Designing a minibinder against a YaeQ family protein

The target is a YaeQ family protein from Motiliproteus.

Target sequence: MARGSRIFKLKLYLSDMDRHCYEQLDLTLAQHPSESEQRLLTRLLAFGLEYEPGLAFGGGVSSTDEAPIWLRNDFDEVQHWIEIGQPDLERLAKLHKRHPRLSLYAYGANAHRWWHQHQASLSALPKLRFYQLDNTVIETLSEGLRSGAEVQLNRQDDLLYLSVADKQAEMPLTRLLPEA

Starting binder: MPKEIFLEFLEGLKEAKNEEELNDFYNHFNRIIFREYKKTSDPEEREEYKEMIEELFRAFARSKDRLAREAR

Co-folded model of the target and the binder:
């Protein structure tokens, strides 16, 4: 089995005015050979949007015991589990029960349909914070993603300005759960 | 960071002639401010830099809206 994860060393310039969070972060991401560039970008953006000191990327894409992104305290107790994509609902419910904070960032061409198909089940998870990212923006910006890239993420009133290398886009940060 | 240099950044964004130039100026100026921000641990200086980062982005957003209206 290949251990051919591709290593991305990135600079993230984070300006989150909604949280008063401003950081320049030097990040290292491992891309598993089965992980698309769109998923990798989504992981990076979710990391920035949820950033607080101690937030970390998980170790493996195949492990059900490690989050894509998580915050753990000094005793290795998970404080926030952040999932990416369209996970199995039974697994998501177990994560919801087990952890004090659970967030999900959906992306991809099928994310909207997945949401509508599972809306009742997802809405039954009161602690879940569920976000959906614009597929066209993710596809476009992931084309600029390469090791050494500089990424800018600005948030104001839930409007995002994104720059990945020499590509730029705006999109809303769409929170589907909890409902307004 | 000298205030007069920051004011020049704001004027550059206001005077940008098209969206490509505006994006390039903003990205460049923002990197400079973050570089200085990362160098200091003094809480008052860090708050001043955060205010500069916010103000720079708001000026960028205003110029982006202006250029969009002029293009239409």
């Amino acid at each position: 089995m290949a251990r051919g994860s591709r290593i991305f060393k990135l600079k993230l310039y984070l300006s989150d005015m909604d949280r008063h969070c401003y950081e320049q972060l030097d990040l290292t991401l491992a891309q598993h050979p089965s992980e698309s560039e769109q998923r990798l970008l989504t992981r990076l953006l979710a990391f920035g949007l949820e950033y607080e000191p101690g937030l970390a990327f998980g170790g493996g894409v195949s492990s059900t015991d490690e989050a894509p992104i998580w915050l753990r305290n000094d005793f290795d107790e998970v404080q926030h589990w952040i999932e990416i994509g369209q996970p199995d609902l039974e697994r998501l419910a177990k994560l919801h029960k087990r952890h004090p904070r659970l967030s999900l960032y959906a992306y991809g061409a099928n994310a909207h349909r997945w949401w509508h198909q599972h809306q009742a089940s997802l809405s039954a998870l009161p602690k879940l914070r569920f976000y959906q990212l614009d597929n066209t923006v993710i596809e476009t910006l992931s084309e600029g993603l390469r090791s050494g890239a500089e990424v800018q993420l600005n948030r104001q009133d839930d409007l995002l300005y994104l720059s990945v290398a020499d590509k730029q886009a705006e999109m809303p940060l769409t929170r589907l759960l909890p409902e307004a | 960071m000298p205030k007069e240099i920051f004011l020049e950044f704001l004027e550059g964004l206001k005077e940008a002639k098209n969206e490509e130039e505006l994006n390039d100026f903003y990205n460049h100026f923002n990197r400079i401010i973050f570089r200085e921000y990362k160098k200091t641990s003094d809480p008052e200086e860090r708050e001043e830099y955060k205010e500069m980062i916010e103000e720079l982005f708001r000026a960028f957003a205003r110029s982006k809206d202006r250029l969009a209206r002029e293009a239409r």

Every structure and outcome below is a model's prediction, and none has been checked by experiment.

The first candidate makes the substitutions Y26F and F34R in the binder's second helix, and F60R and K64F in its third. Y26 hydrogen-bonds to target N154 and, like F60, rests on target Y161. F34 lies against target Y13, Y22, E23 and Q24, while K64 meets target E170. The calculation strongly disfavors the set, so the starting design remains the reference for comparison. No reliable binding position emerges, though trading two contacting rings for charged arginines is a plausible cost.

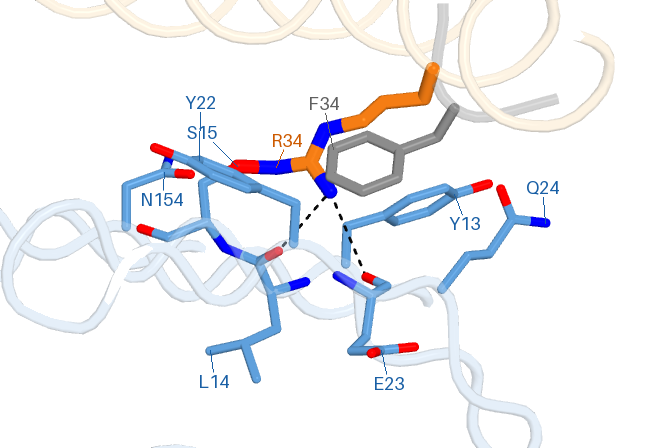
F34R near target Y13, Y22 and Q24, with the old side chain gray, the new one orange and target residues blue. In every panel, a dashed line is a polar contact in that particular model; some don't hold up in repeat predictions, and the text doesn't count them.

Next come N27F and A61I. In the second helix, N27 touches target Q152 and hydrogen-bonds to target Y161; in the third, A61 has no lasting contact. The pair comes out behind in the prediction. The model cannot place this binder with confidence, so contacts offer no explanation.

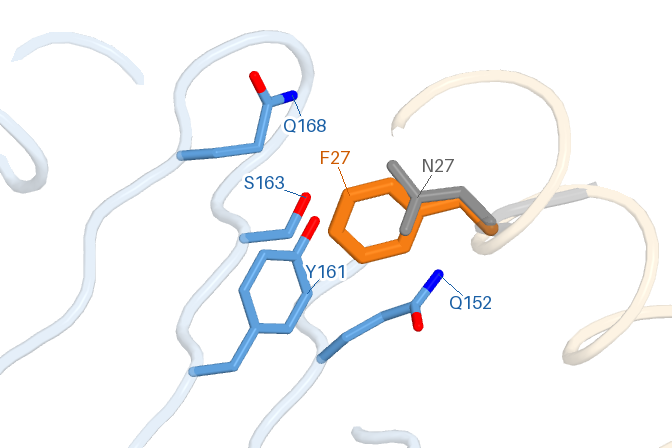
N27F, overlaid on the reference, near target Q152, Y161 and Q168.

R46H and F57Y both alter the third helix. R46 makes no consistent contact, whereas F57 sits against target M17, N154, Q156 and Y161. This candidate is computed to be unfavorable. Its placement is uncertain, but an added hydroxyl at 57 may be hard to accommodate among those side chains.

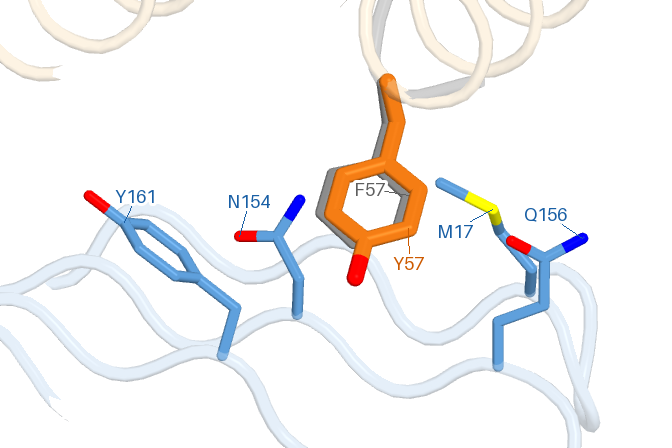
F57Y beside target M17, N154, Q156 and Y161.

Another candidate combines R31L, K38R, K50R and F57Q. R31 lies on target Y13 and forms a salt bridge with target E150, K38 bonds to target Q24 and D26, K50 leans on target Y22, and F57 has the neighbors just described. The combination is predicted to weaken binding, and no dependable arrangement is found. Losing the salt bridge or making 57 polar could each contribute.

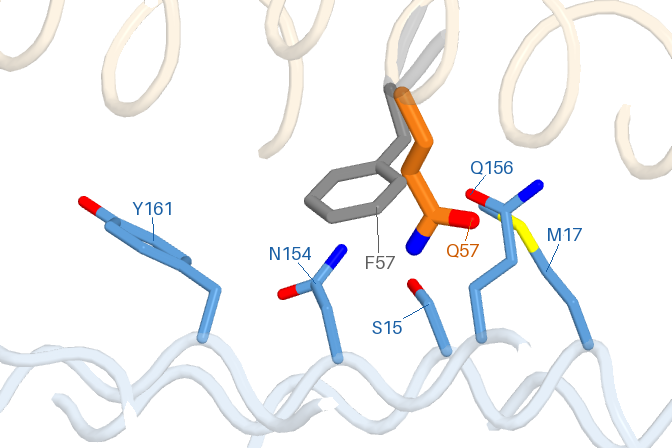
F57Q, overlaid on the reference, near target M17, Q156 and Y161.

Y26F, N27F, F34H and K38H all fall along the second helix. The outgoing Y26, N27 and K38 hydrogen-bond to target N154, Y161 and Q24 respectively, and F34 covers target Y13 and its neighbors. The calculation strongly favors this candidate, which becomes the reference.

F27 now spreads over target Q152, Y161, L162, S163 and Q168, and its backbone hydrogen-bonds to Q152. F26 rests on target N154, H38 stays against target Q24, and H34 touches target Y13 and L14 while hydrogen-bonding to S15. Unchanged binder residues D24, N30 and R35 gain hydrogen bonds to target Q168, N154 and Y13 respectively. A broad ring covering the target's strands probably helps, but Y26F and N27F each appeared in a losing candidate, so the combination seems to matter.

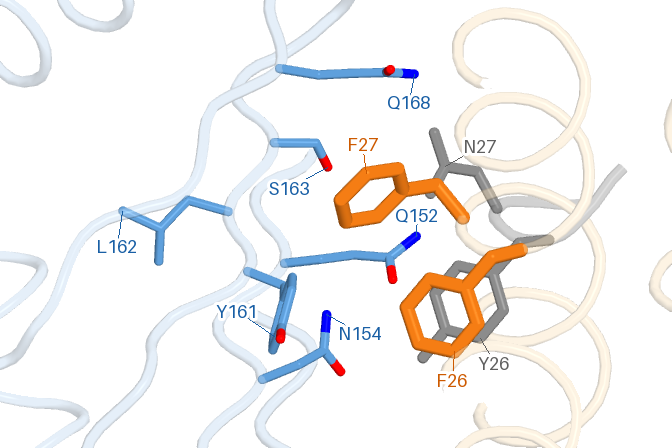
N27F and Y26F with target Q152, N154, Y161 and Q168.

On this background come F27Y, R31I, I53L and F60L. F27 holds the patch around target Q152, R31 pairs with target E150, and I53 and F60 touch target Y22 and Y161 respectively. The candidate falls far behind in the prediction. The binder sits differently, with Y27 over at target Y13, E23 and Q24, I31 on Y22, L53 on Q156 and L60 only grazing Q152. Removing the salt bridge may have freed it to shift.

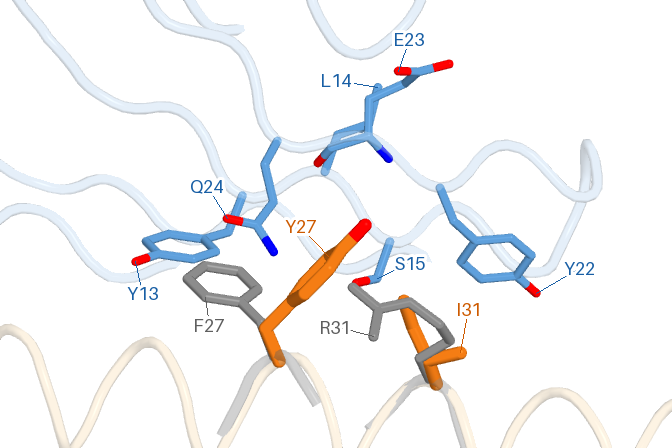
F27Y and R31I, with the binders superimposed, near target Y13, Y22, E23 and Q24.

The next substitutions are F26D, R31E, Y37M and E54Q. F26 contacts target N154, R31 pairs with target E150, Y37 hydrogen-bonds to the backbone of target Y22, and E54, in the third helix, bonds to target H20 and Y22. Together they are computed to be highly unfavorable. No trustworthy structure results, although a glutamate at 31 would be expected to repel target E150.

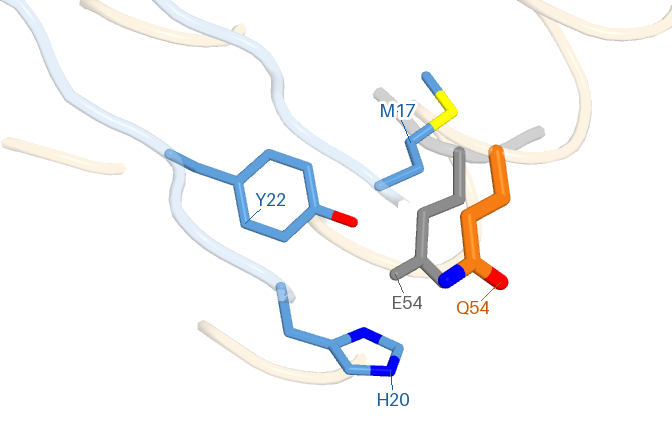
E54Q beside target M17, H20 and Y22.

R35A, E54D, F57K and F60M follow. R35 bonds to target Y13 and E150, E54 to target H20 and Y22, and both phenylalanines touch target Y161. Binding is predicted to weaken greatly, with no well-defined placement. The shorter aspartate may not reach its partners, and lysine brings charge to a spot that held a nonpolar ring.

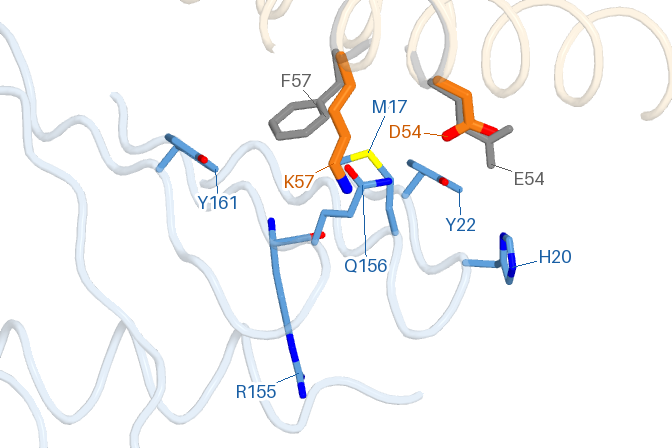
F57K and E54D, overlaid on the reference, near target M17, H20, Y22 and Y161.

R31Q and E54R change just two residues, the partner of target E150 and the partner of target H20 and Y22. The calculation disfavors them. The binder adopts another orientation, with Q31 on target Y22 and R54 on target Y161, which suggests that one or both of the original polar links help align the helices.

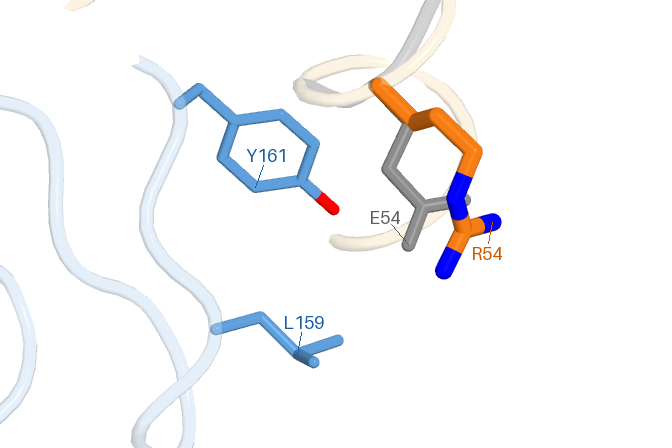
E54R, with the binders superimposed, near target L159 and Y161.

Now consider D24L, R35I, Y37M and F60D. Binder D24, R35 and Y37 hydrogen-bond to target Q168, Y13 and Y22 respectively, R35 also pairs with target E150, and F60 touches target Y161. The prediction is essentially unchanged, and the reference stays. I35 and M37 still rest on target Y13 and Y22, while L24 and D60 make little or no contact. Binder R31 and E54 gain packing on target E150 and M17, so the lost interactions may be either dispensable or offset.

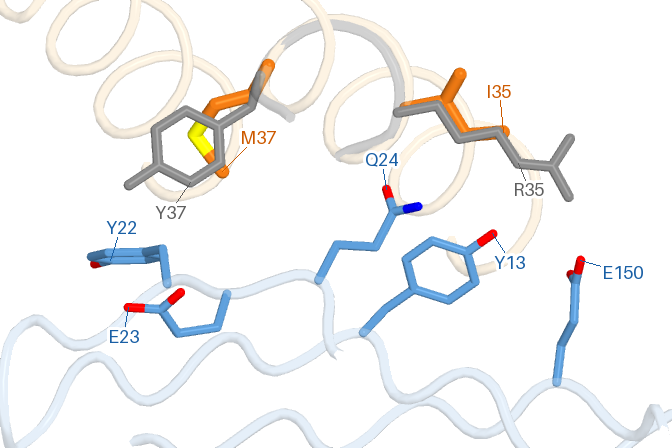
R35I and Y37M with target Y13, Y22 and E150.

F27I, R31Y, R35L and K50Y replace the ring on the target Q152 patch, both arginines that pair with target E150, and a lysine on target Y22. This set is heavily disfavored by the calculation. The binder's position is unresolved; plausibly, isoleucine covers the patch poorly and E150 is left without a countercharge.

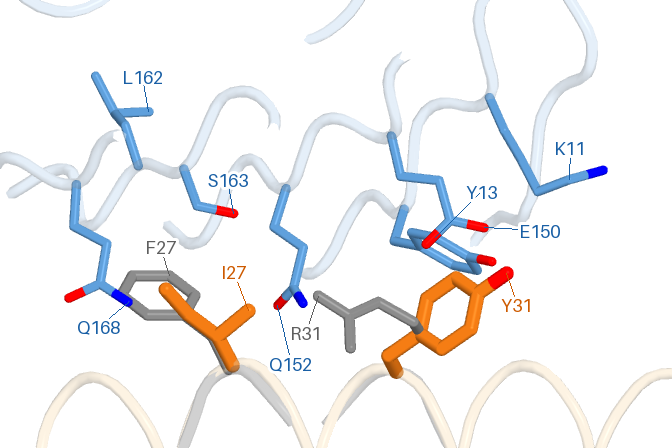
F27I and R31Y, overlaid on the reference, near target Y13, E150 and Q152.

The following candidate carries R35E and K50V. R35 bonds to target Y13 and shares target E150 with R31, while K50 lies on target Y22. It comes out ahead in the prediction, and both substitutions enter the reference. E35 keeps a hydrogen bond to target Y13 and adds one to target Q24, V50 maintains the Y22 contact, and R31 now also packs against E150. One arginine appears sufficient for that acid. The gain may come from the added hydrogen bond or from the compact, nonpolar valine.

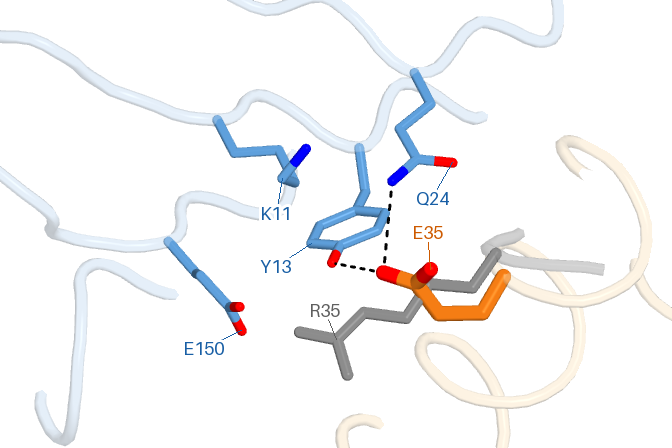
R35E among target K11, Y13, Q24 and E150.

N23D, F26I, F27K and R31M return to the second helix. Binder N23 only brushes target Q168, F26 rests on target N154, F27 covers its broad patch, and R31 holds target E150. These changes are predicted to weaken binding. D23 settles against target Q168, but I26 loses contact and M31 keeps only target Y13. K27 retains target Q152 and bonds to the backbone of target A165, yet abandons the rest of the patch. Less covered surface and the missing salt bridge are likely costs.

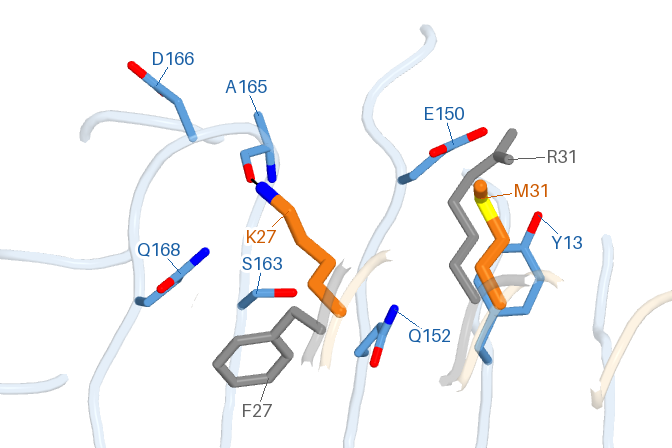
F27K and R31M with target Y13, E150, Q152 and A165.

F27A and E35R act on the ring over target Q152 and Y161 and on the glutamate bonded to target Y13 and Q24. The result is computed to be very unfavorable. A27 keeps only the backbone hydrogen bond to target Q152, while R35 again bonds to target Y13 and E150. Since an earlier reference accommodated R35, the missing ring is probably the larger cost.

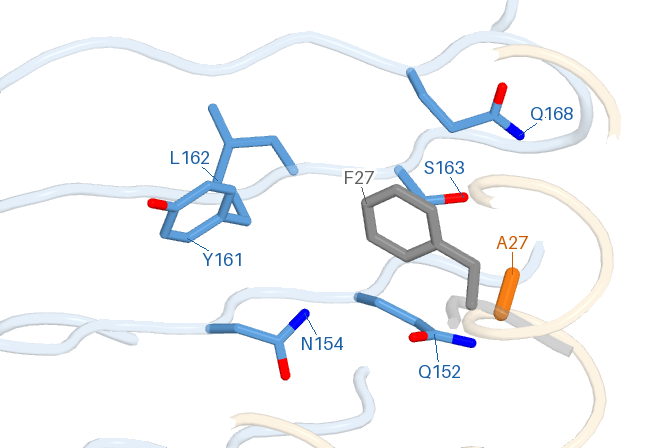
F27A near target Q152, Y161, L162, S163 and Q168.

In the third helix, F57L is paired with A61I. F57 currently touches target M17, Q156 and Y161, and A61 has no regular partner. The pair is predicted to strengthen binding and is carried forward. L57 contacts target M17, N154 and Y161, I61 takes up Q156 and Y161, and binder R58 gains a contact with M17. Two branched nonpolar side chains may fit this surface better than a ring and a methyl group. A61I earlier lost alongside N27F, when 57 was still phenylalanine, so its value may depend on its neighbors.

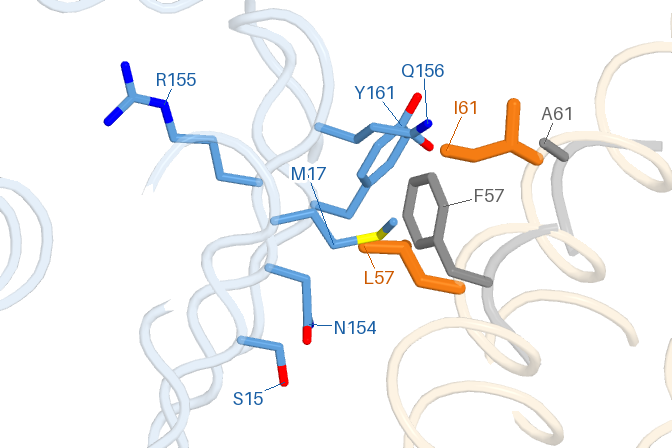
F57L and A61I against target M17, N154, Q156 and Y161.

F26A and E54F come next. F26 lies on target N154, and E54 hydrogen-bonds to target H20 and Y22 while touching M17. The candidate comes out well behind in the prediction. A26 merely skims target Q152, F54 keeps only target M17, and binder F27 slips off target Y161. Phenylalanine cannot replace the glutamate's hydrogen bonds, and removing the ring at 26 may unsettle its neighbor.

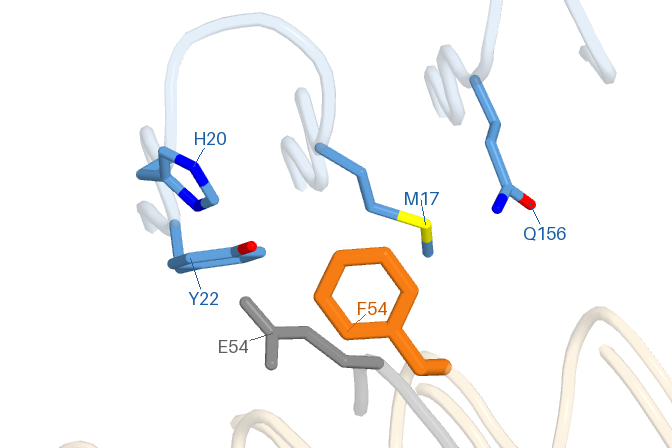
E54F beside target M17, H20 and Y22.

R58M and F60M replace third-helix residues touching target M17 and Y161 respectively. The calculation shows no clear preference, so the reference is kept. Both methionines preserve those contacts and M58 adds target Q156, while binder H34 loses target L14. A flexible nonpolar chain seems an adequate stand-in at these positions.

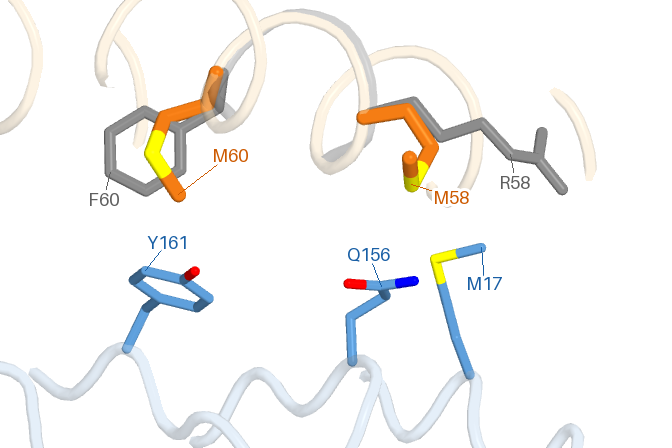
R58M and F60M with target M17, Q156 and Y161.

F27Y and I61L alter the ring on the target Q152 patch and the residue against target Q156 and Y161. They come out about level with the reference and are not adopted. Both keep their predecessors' contacts, and Y27 adds a hydrogen bond to the backbone of target L162. That may be offset by binder D24 losing target Q168 and L57 losing target Y161. Tyrosine apparently fits here, so the earlier loss involving F27Y probably owed more to the accompanying substitutions.

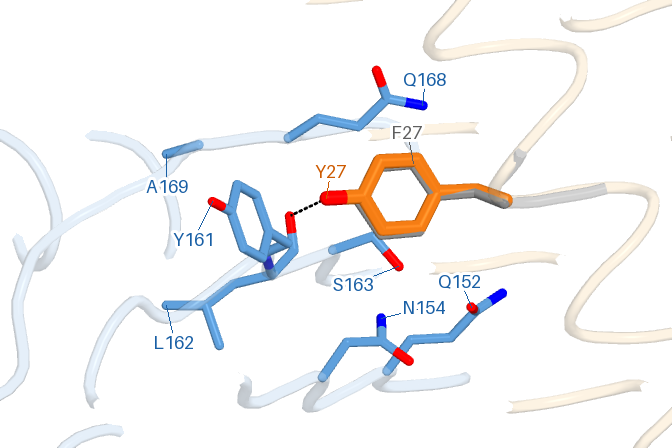
F27Y with target Q152, Y161, L162 and Q168.

The best design overall carries Y26F, N27F, F34H, R35E, K38H, K50V, F57L and A61I. The calculation favors it strongly over the start and models its interface with confidence.

Final binder: MPKEIFLEFLEGLKEAKNEEELNDFFFHFNRIIHEEYHKTSDPEEREEYVEMIEELLRAFIRSKDRLAREAR

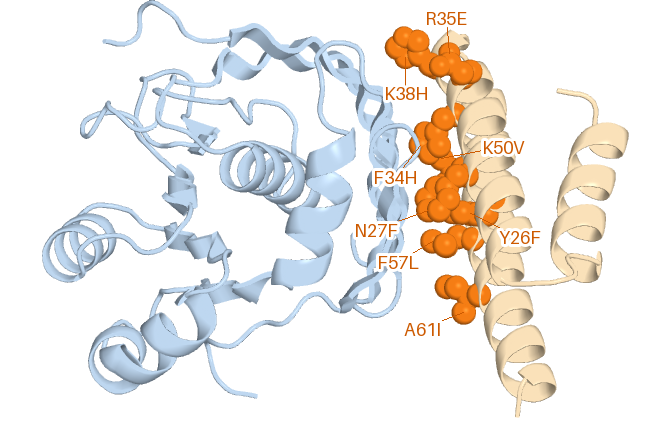
The final complex, with the target pale blue, the binder pale orange and side chains that differ from the start as orange spheres.

The predictions favor two helices laid across the target's strands, though substitutions were always grouped and individual roles remain inferences. Binder position 27 wants an aromatic ring, phenylalanine or tyrosine, over target Q152, Y161, L162, S163 and Q168, with phenylalanine at 26 against target N154. Arginine at 31 suits target E150, and glutamate at 54 suits target H20 and Y22; every candidate replacing either came out behind. Branched nonpolar residues at 57 and 61 fit the surface around target M17, Q156 and Y161. Histidines at 34 and 38 and glutamate at 35 serve target Y13, S15 and Q24, with valine at 50 on target Y22. Binder positions 24, 37, 58 and 60 look more forgiving. The predictions argue against nonaromatic residues at 26 and 27, polar or charged ones at 57, and giving up the polar links at 31 and 54.